Binder variants against an SRPBCC family protein

Target, an SRPBCC family protein: MIQRSCRIPVPLADCFALYTRLKADEYIHSDALIAPITHIEMIQGKSFNEVGDVQRITFKGGAVIDEEVLAFVPNRQFVYRGTGFSQPLLSWLDHAKGSFEFEKDGDGTLVTWRYLFYLTPGLGIGPKRLVFKAVVVDLIWNRMMTKTLVNLTQIITLRALQAGKK

Starting minibinder: NSSDDDFDFEDFSEEEKEKYKKLALKILKKVFKDNGLGAELSDSDDFSAEEFDKFFDKSVGSEEERDKFLRDLLKEVDKQLS

This is the structural model for those sequences.
Amino acid sequence: MIQRSCRIPVPLADCFALYTRLKADEYIHSDALIAPITHIEMIQGKSFNEVGDVQRITFKGGAVIDEEVLAFVPNRQFVYRGTGFSQPLLSWLDHAKGSFEFEKDGDGTLVTWRYLFYLTPGLGIGPKRLVFKAVVVDLIWNRMMTKTLVNLTQIITLRALQAGKK
Amino acid sequence: NSSDDDFDFEDFSEEEKEKYKKLALKILKKVFKDNGLGAELSDSDDFSAEEFDKFFDKSVGSEEERDKFLRDLLKEVDKQLS
Repeated sequence: MIQRSCRIPVPLADCFALYTRLKADEYIHSDALIAPITHIEMIQGKSFNEVGDVQRITFKGGAVIDEEVLAFVPNRQFVYRGTGFSQPLLSWLDHAKGSFEFEKDGDGTLVTWRYLFYLTPGLGIGPKRLVFKAVVVDLIWNRMMTKTLVNLTQIITLRALQAGKK
Repeated sequence: NSSDDDFDFEDFSEEEKEKYKKLALKILKKVFKDNGLGAELSDSDDFSAEEFDKFFDKSVGSEEERDKFLRDLLKEVDKQLS
């Protein structure tokens, strides 16, 4: 498991509402593993905000990941599961679970982003798990999460200021 | 002993975890070098996320070059650890 947190200087309800209006391609940082997102389409459901909704994310170069909503609790929690990883090092994954959690923090919001990684059965023997953790999780994915939370903070803060200036 | 671990690490001592972390970083440095990306890599045995990002950001010219690097990395890991 890996997690990163940030404080967004926007009240909880507004922060969550602004977050849910964003699409992943507006804030996800691209890096060595995760190419830029080129397209997001709904495969099941309408808006990726109900349990069982599935979106398909297409990346530059044609890789695809499917994401399914596992929990959507207004002003508190959003949990999803990613499958279909086809990128070279990500092909070791059977699936991954991501979650965003939102908590009031004074006049702002504490946002915590967590990932759990589940390796393909038979792959998970011995040193390959440690190599995946050292390179993919602790090095690359960790950096992507940190940079993404900076982007998310900037975008949500700006949109809240624009909405509140009146 | 966190119950939130997504991997089973109970099979490994802390010494084994450190040993294989260092091996993984050596493999990573080798693949950087073999792809012509490692000319400015630190001589340190510790390879941080910050060093990786600076290196990869500086060295990755195209999506094809990134994908080739990642494929070469997976292949080298499989070779050394299988």

All structures and binding effects described here were computed, and none was measured.

1. I'd call F12->T/D53->G neutral for predicted binding, relative to the starting design. Binder F12 had rested on target G126 and L130, while T12 made no lasting contact. Glycine at 53 gave up a salt bridge to target R143, and the bridge from binder D78 to target K128 also disappeared. The contacts did not explain why these losses were tolerated. The starting design remained the baseline.

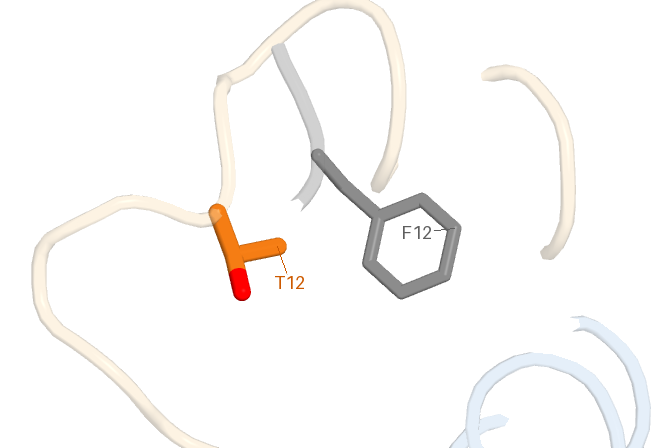
F12->T, with the old binder laid onto the new pose, the old side chain gray and the new one orange; target residues, blue in close-ups, are too distant to appear here. Each close-up shows one of several predicted models, with close polar atoms joined by dashes; only those that persist from model to model count as bonds in the text.

2. The D6->M mutant, built from the baseline, was predicted to bind neither more strongly nor more weakly. Binder loop residue D6 had hydrogen-bonded to the backbone of target M1 and F117. Methionine bonded through its own backbone to target F117 and R129 and lay along F117, Y118 and L119. Binder D5 took over the contacts with target M1 and L116, which may have evened out the exchange.

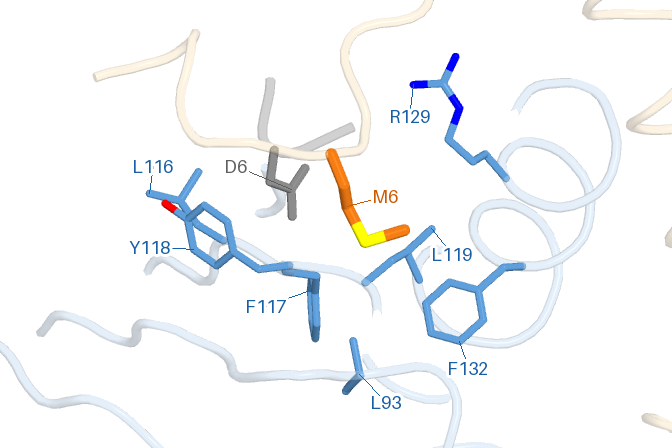
D6->M, with target L116, F117, Y118, L119 and R129 among the residues shown.

3. F7->V made essentially no difference to modelled binding. In the binder loop, valine kept the ring's hydrophobic partners, target F117, L119 and F132, and added contact with K133 and a backbone hydrogen bond to F117. A smaller nonpolar side chain apparently sufficed, but the baseline kept F7.

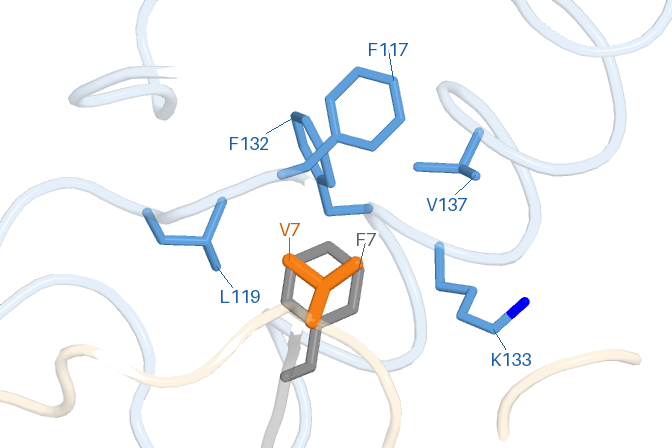
F7->V among target F117, L119, F132, K133 and V137.

4. The prediction for R66->L was unaltered binding. This position in binder helix 3 traded contacts with target A32 and A35 for one with L33, while binder V60 picked up target A32. The same target loop thus stayed covered, a plausible reason for the tie. R66 was retained.

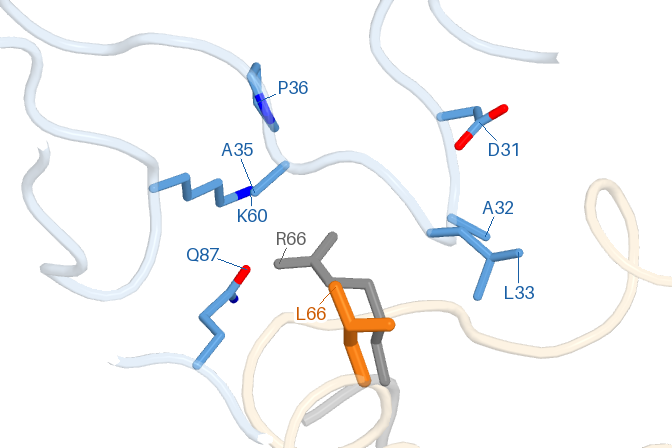
R66->L near target D31, A32, L33 and A35.

5. I'd call L73->E a loser for predicted binding, by a wide margin. L73, in binder helix 3, had sat against target L89, and the mutant could not be placed reliably on the target. The likely cause was the cost of putting a carboxylate against a nonpolar surface. The substitution was dropped.

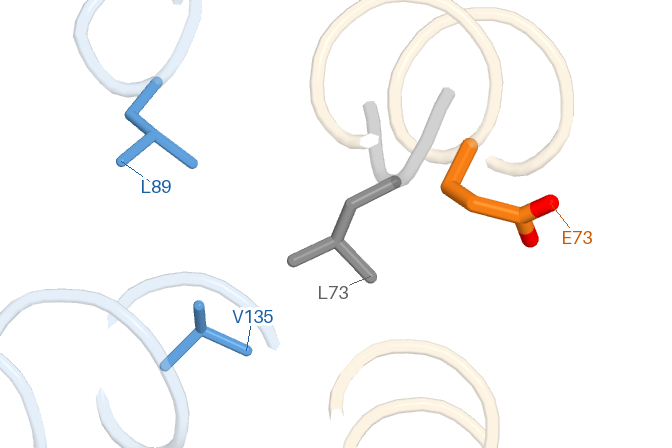
L73->E with target L89 and V135.

6. Built from the same baseline, the L81->Y mutant was computed to be the weaker binder. The leucine, near the binder's C-terminus, had fitted against P127, K128 and V131 of a target helix. With tyrosine the pose was uncertain, so I could only infer that a large ring with a polar tip suited this patch poorly. L81 stayed.

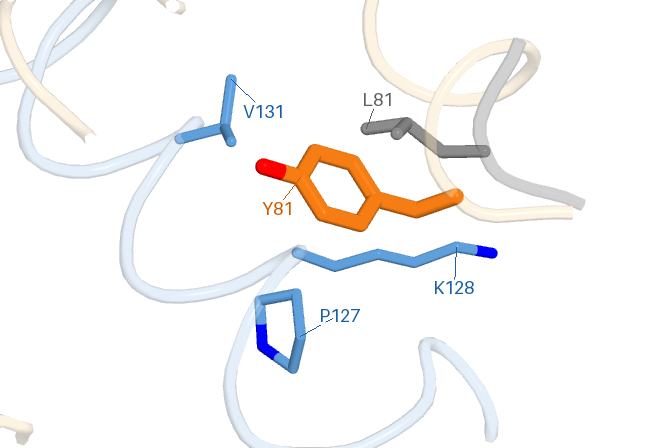
L81->Y beside target P127, K128 and V131.

7. D5->M left expected binding about where it was. Binder loop residue D5 had no persistent partner on the target, and methionine only grazed target F117 and Y118. The added hydrophobic surface probably went largely unused, and it was not carried forward.

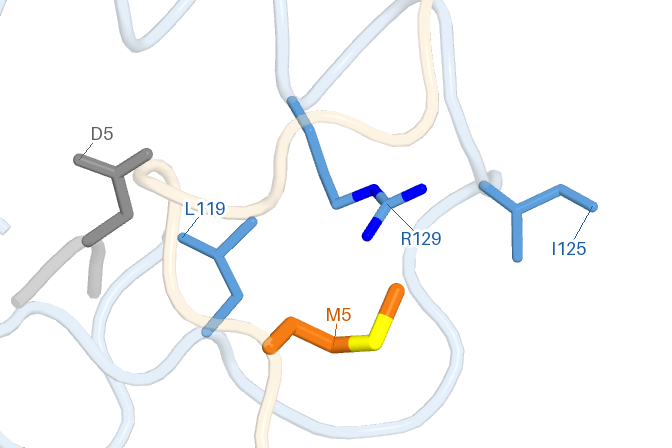
D5->M, with the old binder overlaid on the new pose, and target L119, I125 and R129.

8. For Y20->W, the model returned impaired binding. Y20, in binder helix 1, had lain against target P127 and L130, whereas the mutant gave no dependable pose to inspect. The bulkier indole may not have fitted the space that tyrosine occupied. The baseline was unchanged.

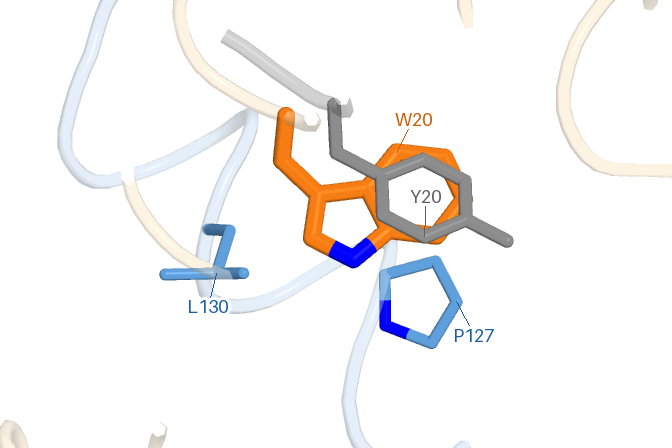
Y20->W with target P127 and L130.

9. I'd call A24->G a winner for predicted binding. A24, in binder helix 1, had pressed on target V131, and glycine only brushed V131 and V135. Elsewhere, binder L28 gained target V135 and binder F56 gained target D31 and R143, although binder E63 lost its hydrogen bond to target G61. Glycine usually costs helix stability, but removing the methyl group may have let neighbouring side chains settle closer. This mutant became the baseline.

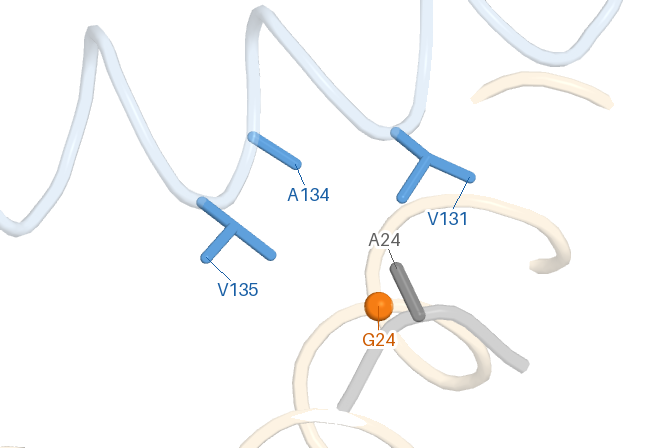
A24->G facing target V131, A134 and V135.

10. The K21->M mutant, made from the new baseline, was neither stronger nor weaker in the prediction. Both side chains reached from binder helix 1 to target A134, suggesting that the contact relied on the aliphatic chain more than the charge. An added contact between binder L73 and target V135 brought no evident benefit, and K21 stayed.

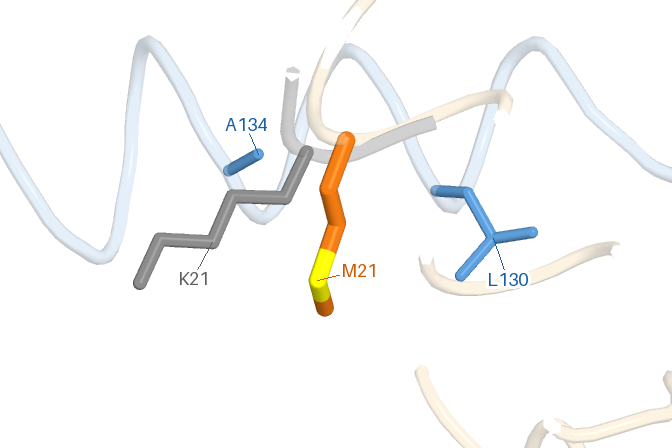
K21->M with target L130 and A134.

11. L81->K made predicted binding much weaker and was rejected. Where the binder's leucine had engaged target P127, K128 and V131, lysine kept only a faint touch on P127. Lost hydrophobic packing was the likely cause, perhaps compounded by a positive charge near target K128. Together with the tyrosine result, this pointed to a preference for a compact nonpolar side chain.

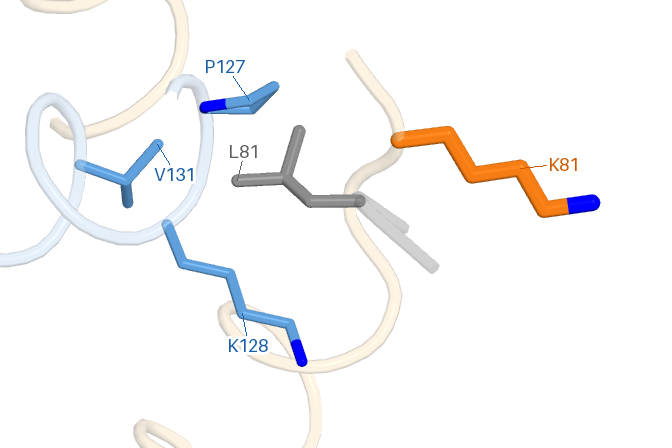
L81->K beside target P127, K128 and V131.

12. Model output for V60->L showed essentially unaltered binding. Either residue in this binder loop contacted target A32 alone, so the extra carbon found no new partner. The baseline kept valine.

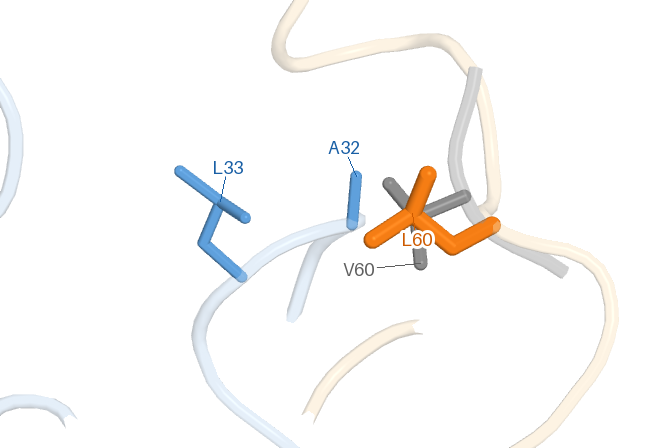
V60->L with target A32 and L33.

13. I'd call D67->E neutral for computed binding. Both acids, in binder helix 3, leaned on target P88. Binder R66 gained hydrogen bonds to the backbone of target D31 and A32, but these brought no clear advantage, and D67 was retained.

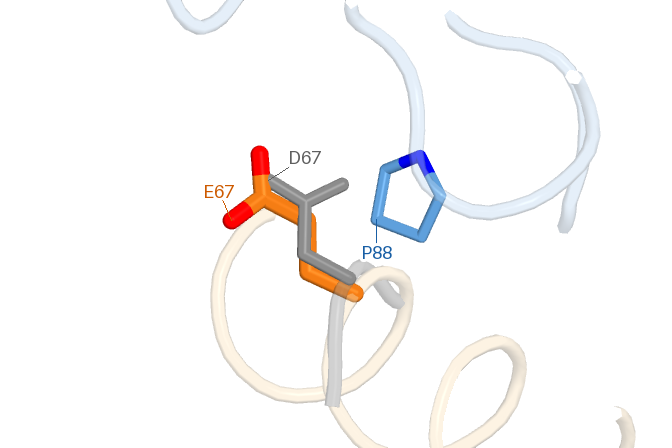
D67->E next to target P88.

14. The D67->G/L70->F mutant was predicted to bind about as well as the baseline it came from. In binder helix 3, glycine gave up most of the contact with target P88, while F70 met the same target residues as leucine had: L33, P88 and L89. The substitutions could have been individually harmless or could have offset each other. Neither was kept.

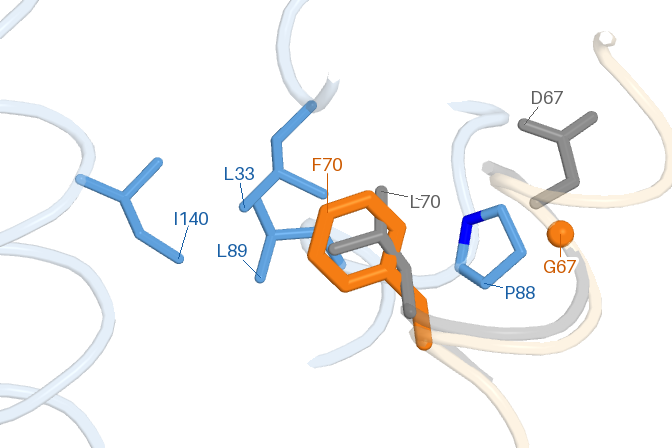
D67->G/L70->F with target L33, P88, L89 and I140.

15. F56->L/L74->F made modelled binding stronger. In binder helix 2, L56 held on to target D31, L33 and R143 but let go of I140. In helix 3, F74 kept target L89 and W92 and extended to F132 and V136. Binder R66 also gained hydrogen bonds to the backbone of target D31 and A32, while binder L70 lost target L33. Fuller occupation of a hydrophobic patch by F74 was a plausible explanation, but neither substitution was tested alone. Both entered the baseline.

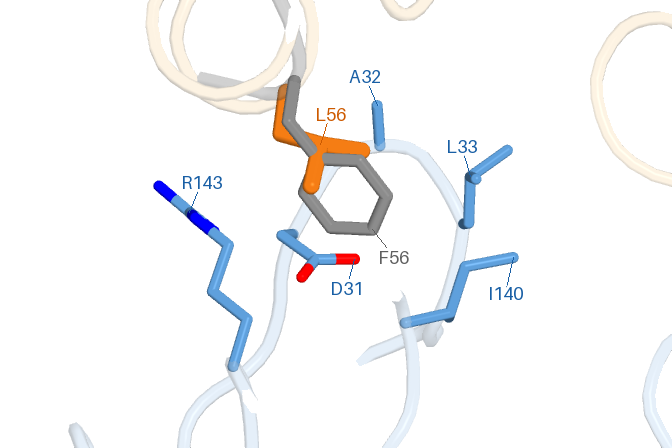
F56->L among target D31, A32, L33, I140 and R143.

16. The calculation for N1->M/F52->L gave unaltered binding. The binder's first residue had no stable target contact in either form. In binder helix 2, F52 had spanned target L139, I140 and R143, whereas leucine reached only L139. The contacts did not show why the smaller footprint was tolerated, and the baseline stood.

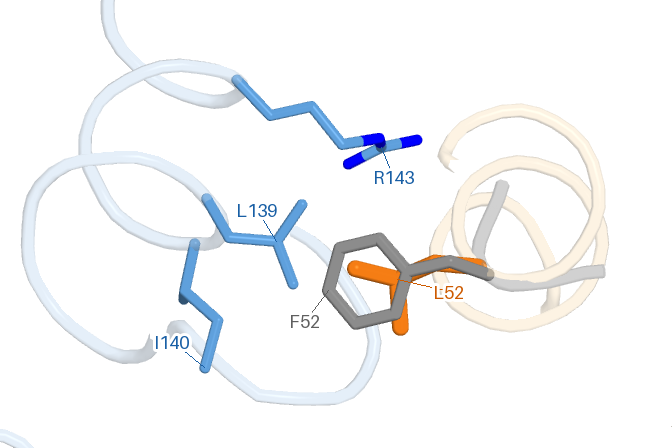
F52->L with target L139, I140 and R143.

17. I'd call G61->F a winner for predicted binding, by a wide margin. The binder's loop glycine had made no lasting contact, but phenylalanine settled onto target A32 and L33, while binder V60 left A32. Binder F32 also gained target L33, and binder D53 and D57 formed salt bridges with target K147. The ring probably helped by covering the nonpolar part of this target loop, and it may have steadied the adjoining helix 2 as well. This mutant became the baseline.

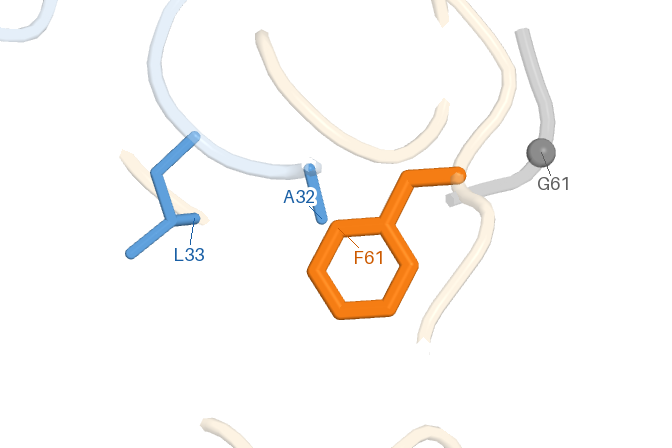
G61->F with target A32 and L33.

18. The L56->Y/D67->M mutant, built from that baseline, was the weaker binder in the prediction. Binder Y56 kept leucine's partners, added target A32, and hydrogen-bonded to target D31 and the L33 backbone. Binder M67 touched target P88 as aspartate had. Farther away, binder D6 lost its hydrogen bonds to target M1 and F117 and its contact with L116, and binder D5 only partly replaced it. That loss, or the cost of burying a hydroxyl, may have outweighed the new bonds, but the effect could not be assigned to either substitution. Both were dropped.

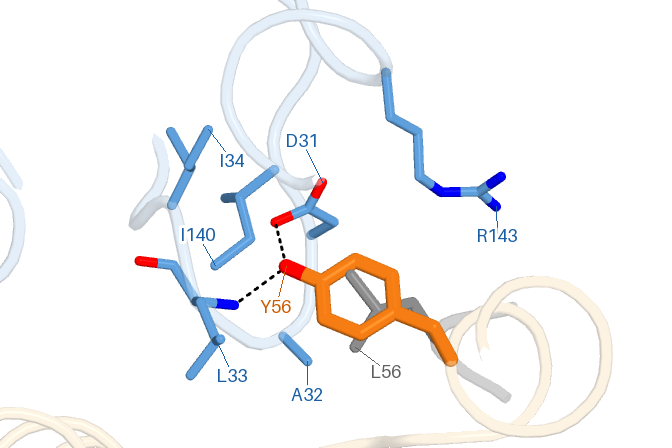
L56->Y among target D31, A32, L33, I34, I140 and R143.

The best design overall carried A24->G/F56->L/G61->F/L74->F. It had a confidently modelled interface and was predicted to bind far better than the start.

Final sequence: NSSDDDFDFEDFSEEEKEKYKKLGLKILKKVFKDNGLGAELSDSDDFSAEEFDKFLDKSVFSEEERDKFLRDLFKEVDKQLS

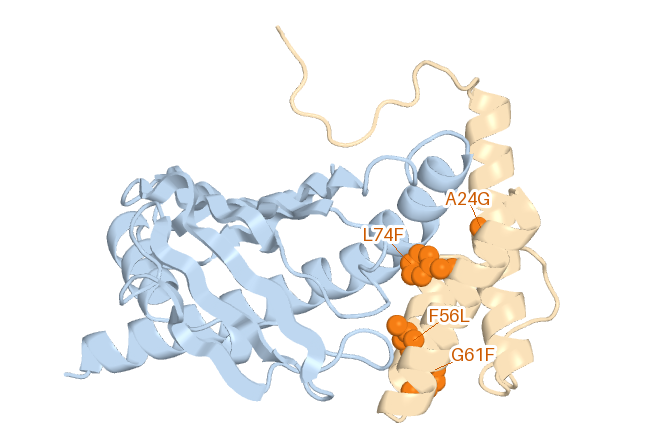
The whole final complex, with the target pale blue, the binder pale orange and the side chains that differ from the start as orange spheres.

The predictions favored well-fitted nonpolar side chains on three parts of the target. Its A32/L33 loop took an aromatic ring at binder position 61, the substitution with the largest gain, supported by binder F32 and L56. The target surface around P88, L89 and W92 took the hydrophobic face of binder helix 3, with leucine retained at 73 and phenylalanine at 74, the latter favored in combination with L56. The target helix running from P127 took binder Y20 and L81, with glycine preferred to alanine at binder position 24.

Around this core, binder F7 lay against target F117, L119 and F132, and acidic residues met the target's basic ones: binder D53 and D57 with target R143 and K147, binder D11 with target R129, and binder D78 with target K128. Some of these bridges were lost without a predicted penalty, so they appeared less decisive than the packing. Extra hydrophobicity at binder positions 5, 6, 21 and 60 offered no clear gain. The predictions argued against glutamate at 73 and lysine at 81 most of all, and also against tyrosine at 81, tryptophan at 20, and the pairing of Y56 with M67.